# Mutating a nanobody against the phosphatase CheX

The target was the bacterial CheY-P phosphatase CheX: MKAEYINPFVSAAIDVFSTMLQCELTRGKLTIGNGAQPTMDISGVIGLSGRATGTVVLSLDRAVALSATEILLSQKCDSIDGDVIDAVGELTNMVAGRAKAGLEHLAMSLALPTVITGKNHVISFGSATQTLAIPFTCEWGGAVLEVGLVESPEVAAESMLAGAGATA

The starting nanobody, numbered sequentially along its chain, was: QVQLVESGGGLVQAGGSLRLSCGASGTISSFNIMGWYRQASGKQRELVASITKSGRTKYADSVKGRFTISRDNAKNTVYLQMNSLKPEDTAVYYCKATLFNSYGMYDYWGQGTQVTVSS

The predicted pose of the binder on its target:
């Protein structure tokens, strides 16, 4: 994955938390990922497809997920339930959607989000996909954004013989 | 374009019951929150009850134990069962629905239905 492709996702995460949750994320050190191995409690997973394919994973501490859901629904949240799962899915969708707008040349579409719960769960990308991960902190706790994005191998493999001709 | 349509309002004697309904058209998306607000003459609009997609509920203290909110996610419809009605429940009742998507949070309001409780 090109390192520059993570920047729209980082900007989108900060923007979504600030505008939707009134919560300021502080970014930490970018790392090369191979699936998050944190003590996170809930993750939103969303696929991207188009001129590039990939996966976005937004992982949240329990406290972050509960506090975010409480803001979005204007209701107290004290357990991870269907509302919290749905809110994490929608936050992941918002992050991926805003990041996609900053990558219009890739003409990507979003899949429906999948949400994974459980202490110390591990989400692994395939070994052929290099990912980039960035941790965040905020007043409620920690979050991790992990992105693996690569140009479609079918387009790259076939287009060497076909030449140019597509419209922009 | 999303439209919310309330029904079930009317005139009822104190101690009576009414059931309000609110259906949505113009979208197939399931709303994250649906609820009821009311506005009595000369007062600010206030929350009566709300319900999330998974069934979490919130009630105003003045209606707790008398009113029950429910929803049908497949029909995008929210209901308010109002029992033991009092004259102070007289108001215009508004349906509200909230949707999250990639671009943000959107609120939708119905036009309201009158509830009048006579003594």
């Amino acid at each position: 994955m090109k390192a520059e492709y993570i920047n729209p996702f980082v900007s989108a995460a900060i923007d979504v938390f600030s505008t939707m949750l009134q919560c300021e994320l502080t970014r930490g050190k970018l790392t090369i990922g191979n699936g998050a191995q944190p003590t996170m409690d809930i993750s939103g997973v969303i696929g991207l497809s188009g001129r590039a394919t990939g996966t976005v994973v937004l992982s949240l501490d329990r406290a972050v997920a509960l506090s975010a859901t409480e803001i979005l629904l204007s209701q107290k949240c004290d357990s991870i339930d269907g509302d919290v799962i749905d809110a994490v899915g929608e936050l992941t969708n918002m992050v991926a959607g805003r990041a996609k707008a900053g990558l219009e040349h890739l003409a990507m579409s979003l899949a429906l989000p999948t949400v994974i719960t459980g202490k110390n769960h591990v989400i692994s990308f395939g070994s052929a996909t290099q990912t980039l991960a960035i941790p965040f902190t905020c007043e409620w706790g920690g979050a991790v954004l992990e992105v693996g994005l690569v140009e479609s191998p079918e387009v790259a493999a076939e287009s060497m013989l076909a030449g140019a001709g597509a419209t922009a | 374009q999303v439209q919310l349509v309330e029904s079930g309002g009317g005139l009822v004697q104190a101690g009576g019951s009414l059931r309000l309904s609110c259906g949505a058209s113009g979208t197939i998306s399931s709303f994250n929150i649906m609820g009821w607000y009311r506005q009595a003459s000369g007062k600010q609009r206030e929350l009566v009850a709300s319900i999330t997609k998974s069934g979490r509920t919130k009630y105003a203290d003045s209606v707790k134990g008398r009113f029950t909110i429910s929803r049908d996610n497949a029909k995008n419809t929210v209901y308010l069962q109002m029992n033991s009605l009092k004259p102070e429940d007289t108001a215009v009742y508004y349906c509200k629905a909230t949707l999250f998507n990639s671009y943000g949070m959107y609120d939708y309001w119905g036009q309201g239905t009158q509830v009048t409780v006579s003594s």

All structures and binding effects described here came from computation rather than measurement.

1. The first variant was F100L/S102G, in the binder's CDR3. F100 had rested against target L72, L73 and E90, while S102 only grazed N93, M94 and L110. With these mutations, the predicted affinity rose sharply, and the variant became the current lead. L100 nestled against target L72, A87, E90 and M94, and the G102 backbone hydrogen-bonded to E90. Binder R56 also gained a salt bridge to target D78. Smaller residues may have let the loop settle against the target's helices, although neither mutation was tested alone.

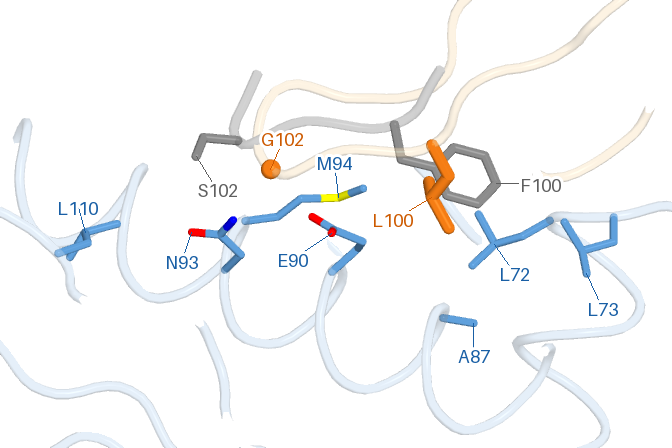
F100L/S102G near target L72, A87, E90 and M94, with old side chains gray, new ones orange and target residues blue. In every panel, a dashed line is a polar contact in that particular model; the discussion ignores those that don't recur across predictions.

2. L100K/G102Y replaced the leucine lying against target L72, A87, E90 and M94 and the glycine bonded to E90. The variant's predicted affinity decreased greatly, and no reliable binding arrangement emerged. A charge in a largely nonpolar site and a ring in place of glycine were both plausible causes.

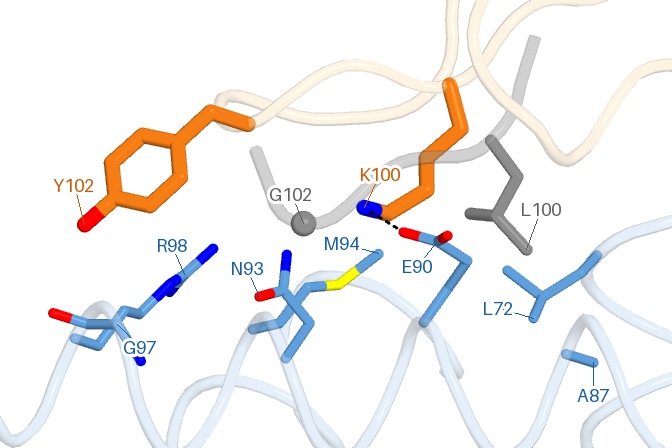
L100K/G102Y near target L72, A87, E90 and M94.

3. T57V/N101L made two peripheral binder residues nonpolar: T57 in CDR2, which had brushed target Q75, and N101 in CDR3, which had brushed E90 and M94. Modelled binding was far weaker than that of the current lead. Both new side chains remained marginal to the interface, and binder L100 lost contact with target M94. These small differences did not explain so large a drop.

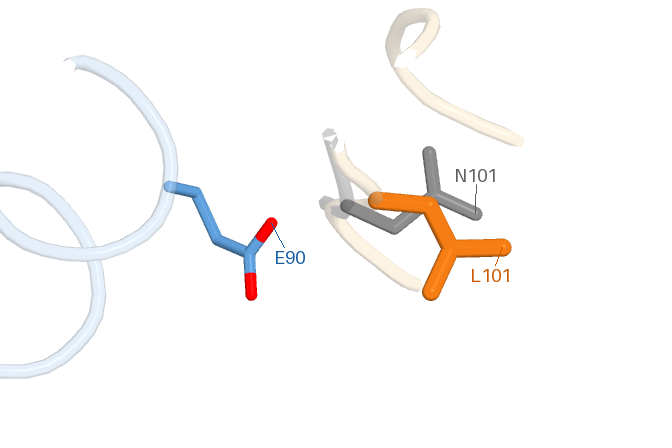
N101L beside target E90.

4. I33F enlarged a CDR1 side chain that sat against target L73. Taken on its own, it appeared to disfavor binding in the model. F33 still met L73, but binder S54 exchanged a hydrogen bond to the target's D83 backbone for one to D81. The ring may have nudged the neighboring CDR2 without adding useful contact.

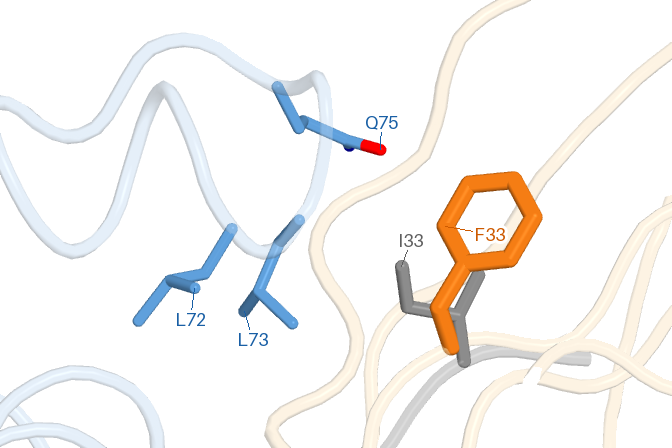
I33F beside target L72, L73 and Q75.

5. G102I added a branched side chain where the binder's backbone had bonded to target E90. Following this mutation, the complex was predicted to be less stable. I102 reached target N93, G97 and L110, but the E90 bond disappeared, as did the contact of binder L100 with target A87 and the bond from binder S54 to the target's D83 backbone. The added nonpolar contact apparently could not repay the disturbance to the loop.

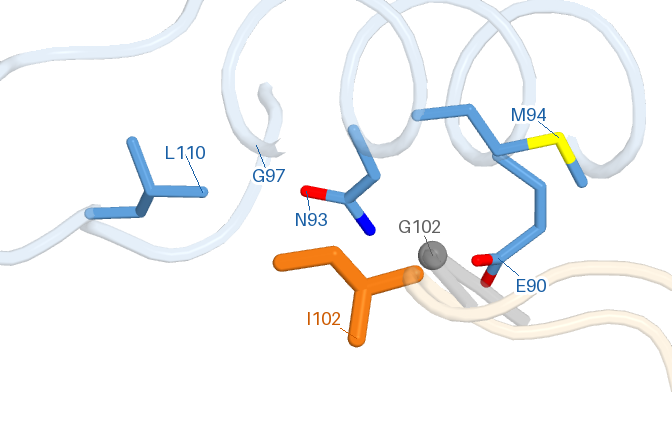
G102I near target E90, N93, G97 and L110.

6. K58F/G102E changed a CDR2 lysine that had hydrogen-bonded to the backbone of target S74, together with the glycine bonded to E90. So mutated, the binder was expected to bind much less strongly, and it could not be placed on the target with confidence. Phenylalanine could not supply the lysine's hydrogen bond, and glutamate may have been repelled by E90, but their effects could not be separated.

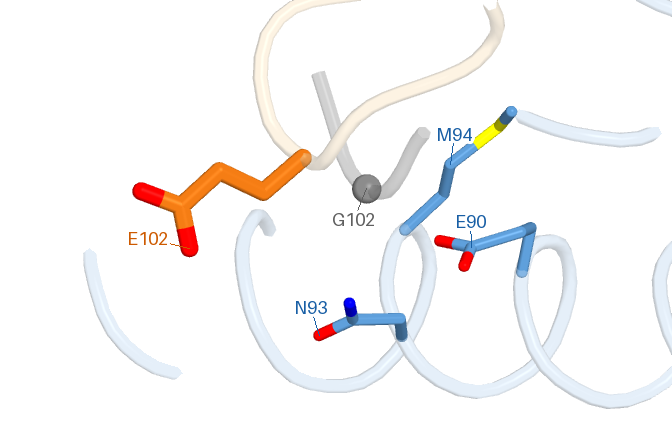
G102E near target E90, N93 and M94, with the variant laid onto the earlier design's pose.

7. G102Y was next made alone, again replacing the glycine bonded to target E90. With tyrosine here, the predicted affinity fell steeply. Y102 lay against target G97 and L110 and hydrogen-bonded to the G97 backbone. As with isoleucine, however, the E90 bond was lost and binder L100 left target A87. This shared pattern suggested that a bulky residue at 102 kept CDR3 from seating properly, whatever contacts it made itself.

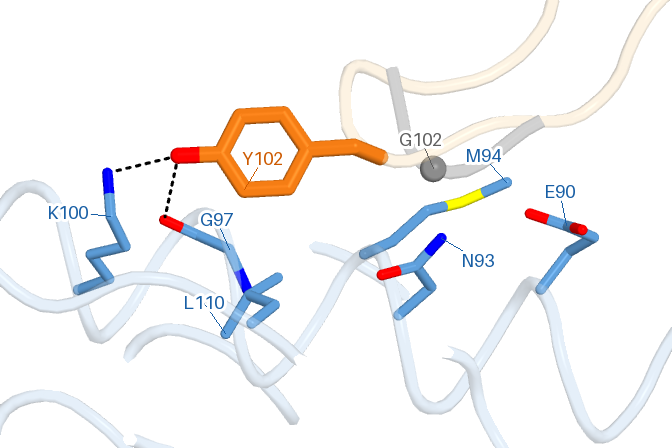
G102Y near target E90, G97 and L110.

8. M105K replaced a CDR3 methionine that had leaned on target L72. The variant's computed affinity increased, and it became the current lead. K105 kept the L72 contact and added a hydrogen bond to that residue's backbone. Elsewhere, the backbone of binder R56 bonded to target Q75, while a few contacts lapsed, including that of binder L100 with target M94. Lysine probably suited the site because its hydrocarbon stem could cover the leucine while its amine reached a carbonyl near the end of the helix.

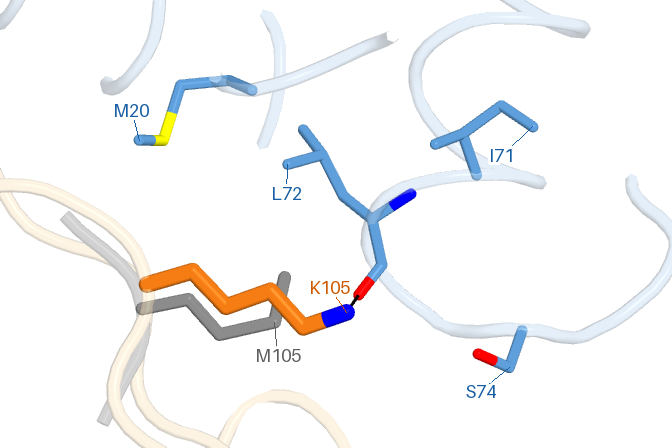
M105K beside target M20, I71, L72 and S74.

9. R56Y/L100Y put tyrosines in both CDR2 and CDR3. R56 had formed salt bridges with target D78 and D81 and hydrogen bonds with Q75 and S79, while L100 had touched L72, A87 and E90. Predicted binding was far weaker than that of the current lead. The binder shifted, with Y56 against target D81, G82 and D83, and Y100 against L72, E90 and M94. Binder T52 and S54 formed hydrogen bonds to target D86 at the expense of bonds to D83, and binder K53 lost its salt bridge to D86. Either ring might have pushed CDR2 out of register with these aspartates.

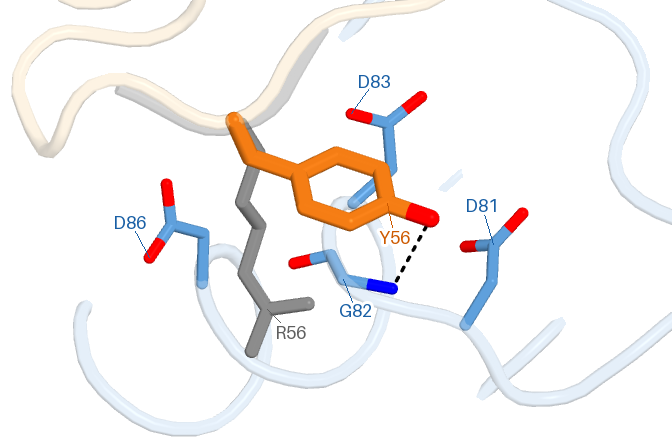
R56Y near target D81, G82, D83 and D86, with the old binder laid onto the new pose.

10. S50R lengthened a CDR2 residue that had hydrogen-bonded to target Q75. By itself, this mutation appeared strongly unfavorable to predicted binding. R50 bonded instead to the backbone of target L73, and binder F31 came against L73 and D86. Meanwhile, binder R56 lost its bonds to target Q75 and S79, and binder L100 traded target A87 for M94. Arginine was probably too long for the space that serine had occupied.

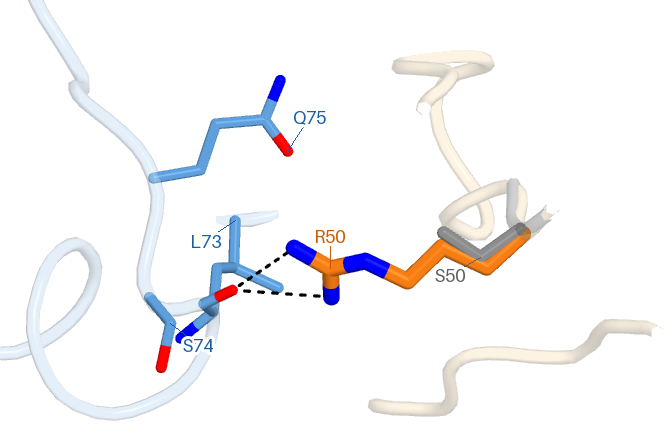
S50R near target L73, S74 and Q75, with the old binder laid onto the new pose.

11. N32D/L100T altered a CDR1 asparagine at the fringe of target L73, D83 and D86, and the leucine seated on L72, A87 and E90. Following these mutations, the modelled complex was much less stable, with no dependable binding geometry. Aspartate may have been repelled by the target's acidic patch, and threonine offered less nonpolar surface than leucine. Either could have been responsible.

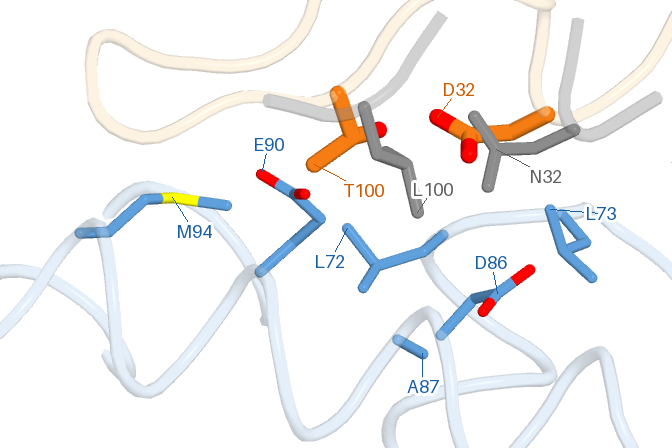
L100T/N32D near target L72, L73, D86, A87 and E90.

12. S54Y/K105F replaced a CDR2 serine hydrogen-bonded to target D83 and the lysine bonded to the target's L72 backbone. Carrying both mutations, the binder was expected to bind less strongly. Y54 lay against target G82 and D83 and kept its backbone bond to D83, while F105 touched M20 and L72. The side-chain hydrogen bonds of both old residues were gone, as were those from binder R56 to target Q75 and S79. Aromatic contact seemed a poor exchange for these polar interactions, though the loss could not be assigned to one position.

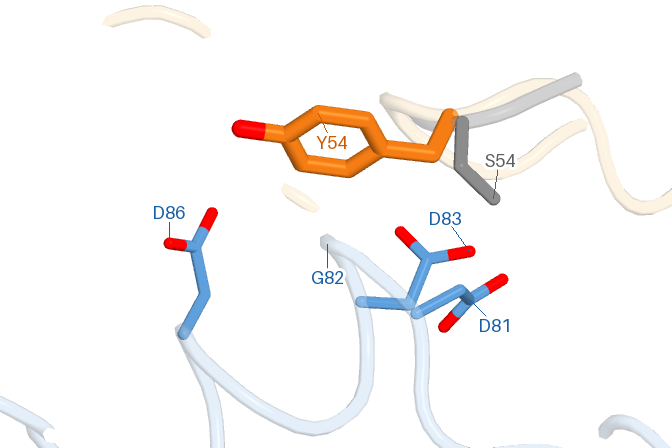
S54Y near target D81, G82 and D83.

13. N32A/R56N shortened the asparagine bordering target L73, D83 and D86, and the arginine that had bonded to Q75, D78, S79 and D81. With this pair, the predicted affinity rose, and the variant became the current lead. A32 made only glancing contact. N56 kept the backbone bond to target Q75 and hydrogen-bonded to D81 and D83, while binder S54 regained its bond to the D83 backbone. The salt bridges at 56 were thus dispensable in this combination. A compact polar residue may have fitted the aspartates better, although N32A could also have contributed.

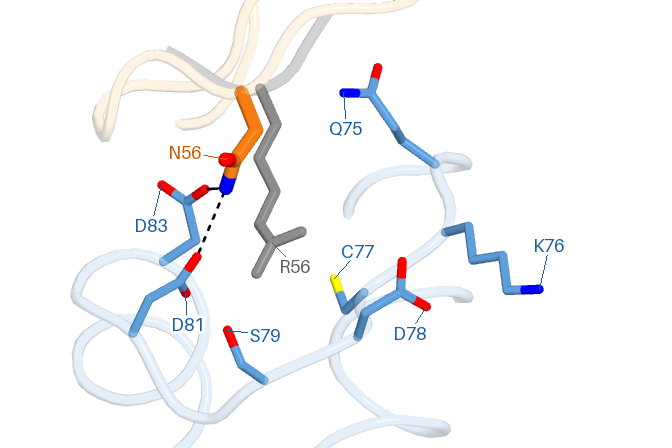
R56N near target Q75, D78, D81 and D83.

14. I33F/T57S changed the isoleucine now resting on target L73 and Q75, and the threonine at the edge of Q75. The variant's predicted affinity decreased markedly. F33 only skimmed L73 and Q75, and S57 made no persistent contact. Binder S54 lost its bond to the target's D83 backbone, and binder N56 its bond to Q75. The S54 loss echoed I33F alone, again suggesting that the ring disturbed CDR2, but the share due to T57S was unknown.

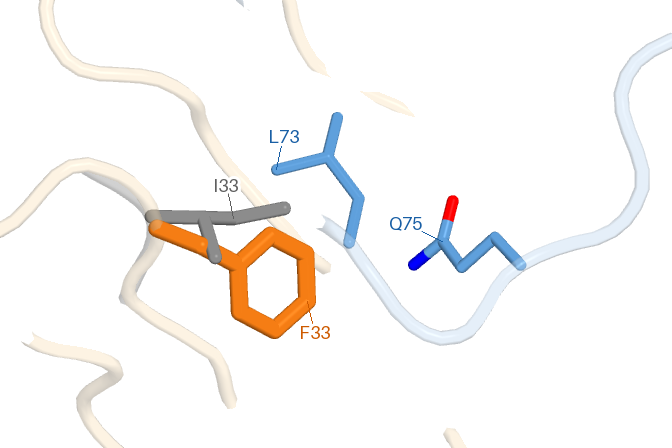
I33F beside target L73 and Q75, with the old binder laid onto the new pose.

15. G102Y/G104I replaced two CDR3 glycines, the first bonded to target E90 and the second lightly touching M20 and M94. Computed binding was far weaker than that of the current lead. Y102 met target N93, G97 and L110, I104 scarcely reached M20, and the backbone of binder Y103 bonded to target R98. Once more, the E90 bond and the contact of binder L100 with target A87 vanished. G102Y had been damaging alone, so this result said little about G104I.

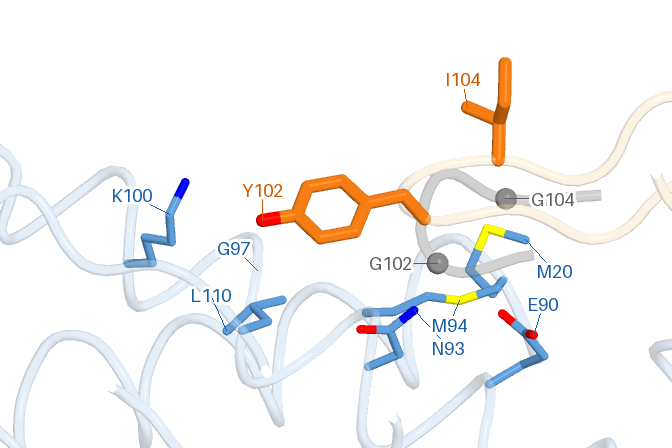
G102Y/G104I near target M20, E90, N93, G97 and L110.

The best design overall was variant 13, which carried N32A/R56N/F100L/S102G/M105K. It had a confidently modelled interface and was predicted to bind far better than the starting nanobody.

Its sequence was: QVQLVESGGGLVQAGGSLRLSCGASGTISSFAIMGWYRQASGKQRELVASITKSGNTKYADSVKGRFTISRDNAKNTVYLQMNSLKPEDTAVYYCKATLLNGYGKYDYWGQGTQVTVSS

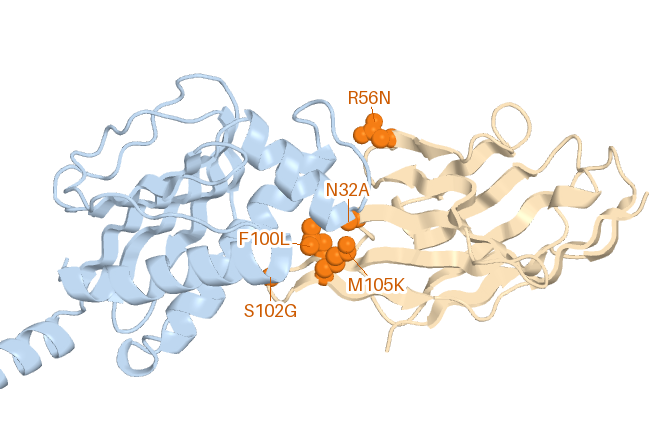
The whole final complex, with the target pale blue, the binder pale orange and side chains that differ from the start as orange spheres.

Against the helical face of CheX, the predictions favored a CDR3 with a medium-sized aliphatic residue at 100 and no side chain at 102. Binder L100 covered target L72, A87 and E90, while G102 bonded through its backbone to E90. Position 105 favored lysine, which both touched target L72 and bonded to the backbones of I71 and L72. In CDR1, isoleucine at 33 suited target L73 and Q75 better than phenylalanine did.

Against the target's polar and acidic patch, the favored CDR2 relied mostly on short hydrogen-bonding side chains: S50 for target Q75, T52 and S54 for D83, and N56 for D81 and D83. Binder K53 supplied a salt bridge to target D86.

The clearest things to avoid, on these predictions, were bulky residues at binder positions 33, 50 and 102. Aromatics at 54, 56, 58 and 105, acids at 32 and 102, replacements for L100, and changes at 57 and 101 also fared poorly, but were tested only in combination. New contacts from larger side chains generally did not compensate for the hydrogen bonds they displaced.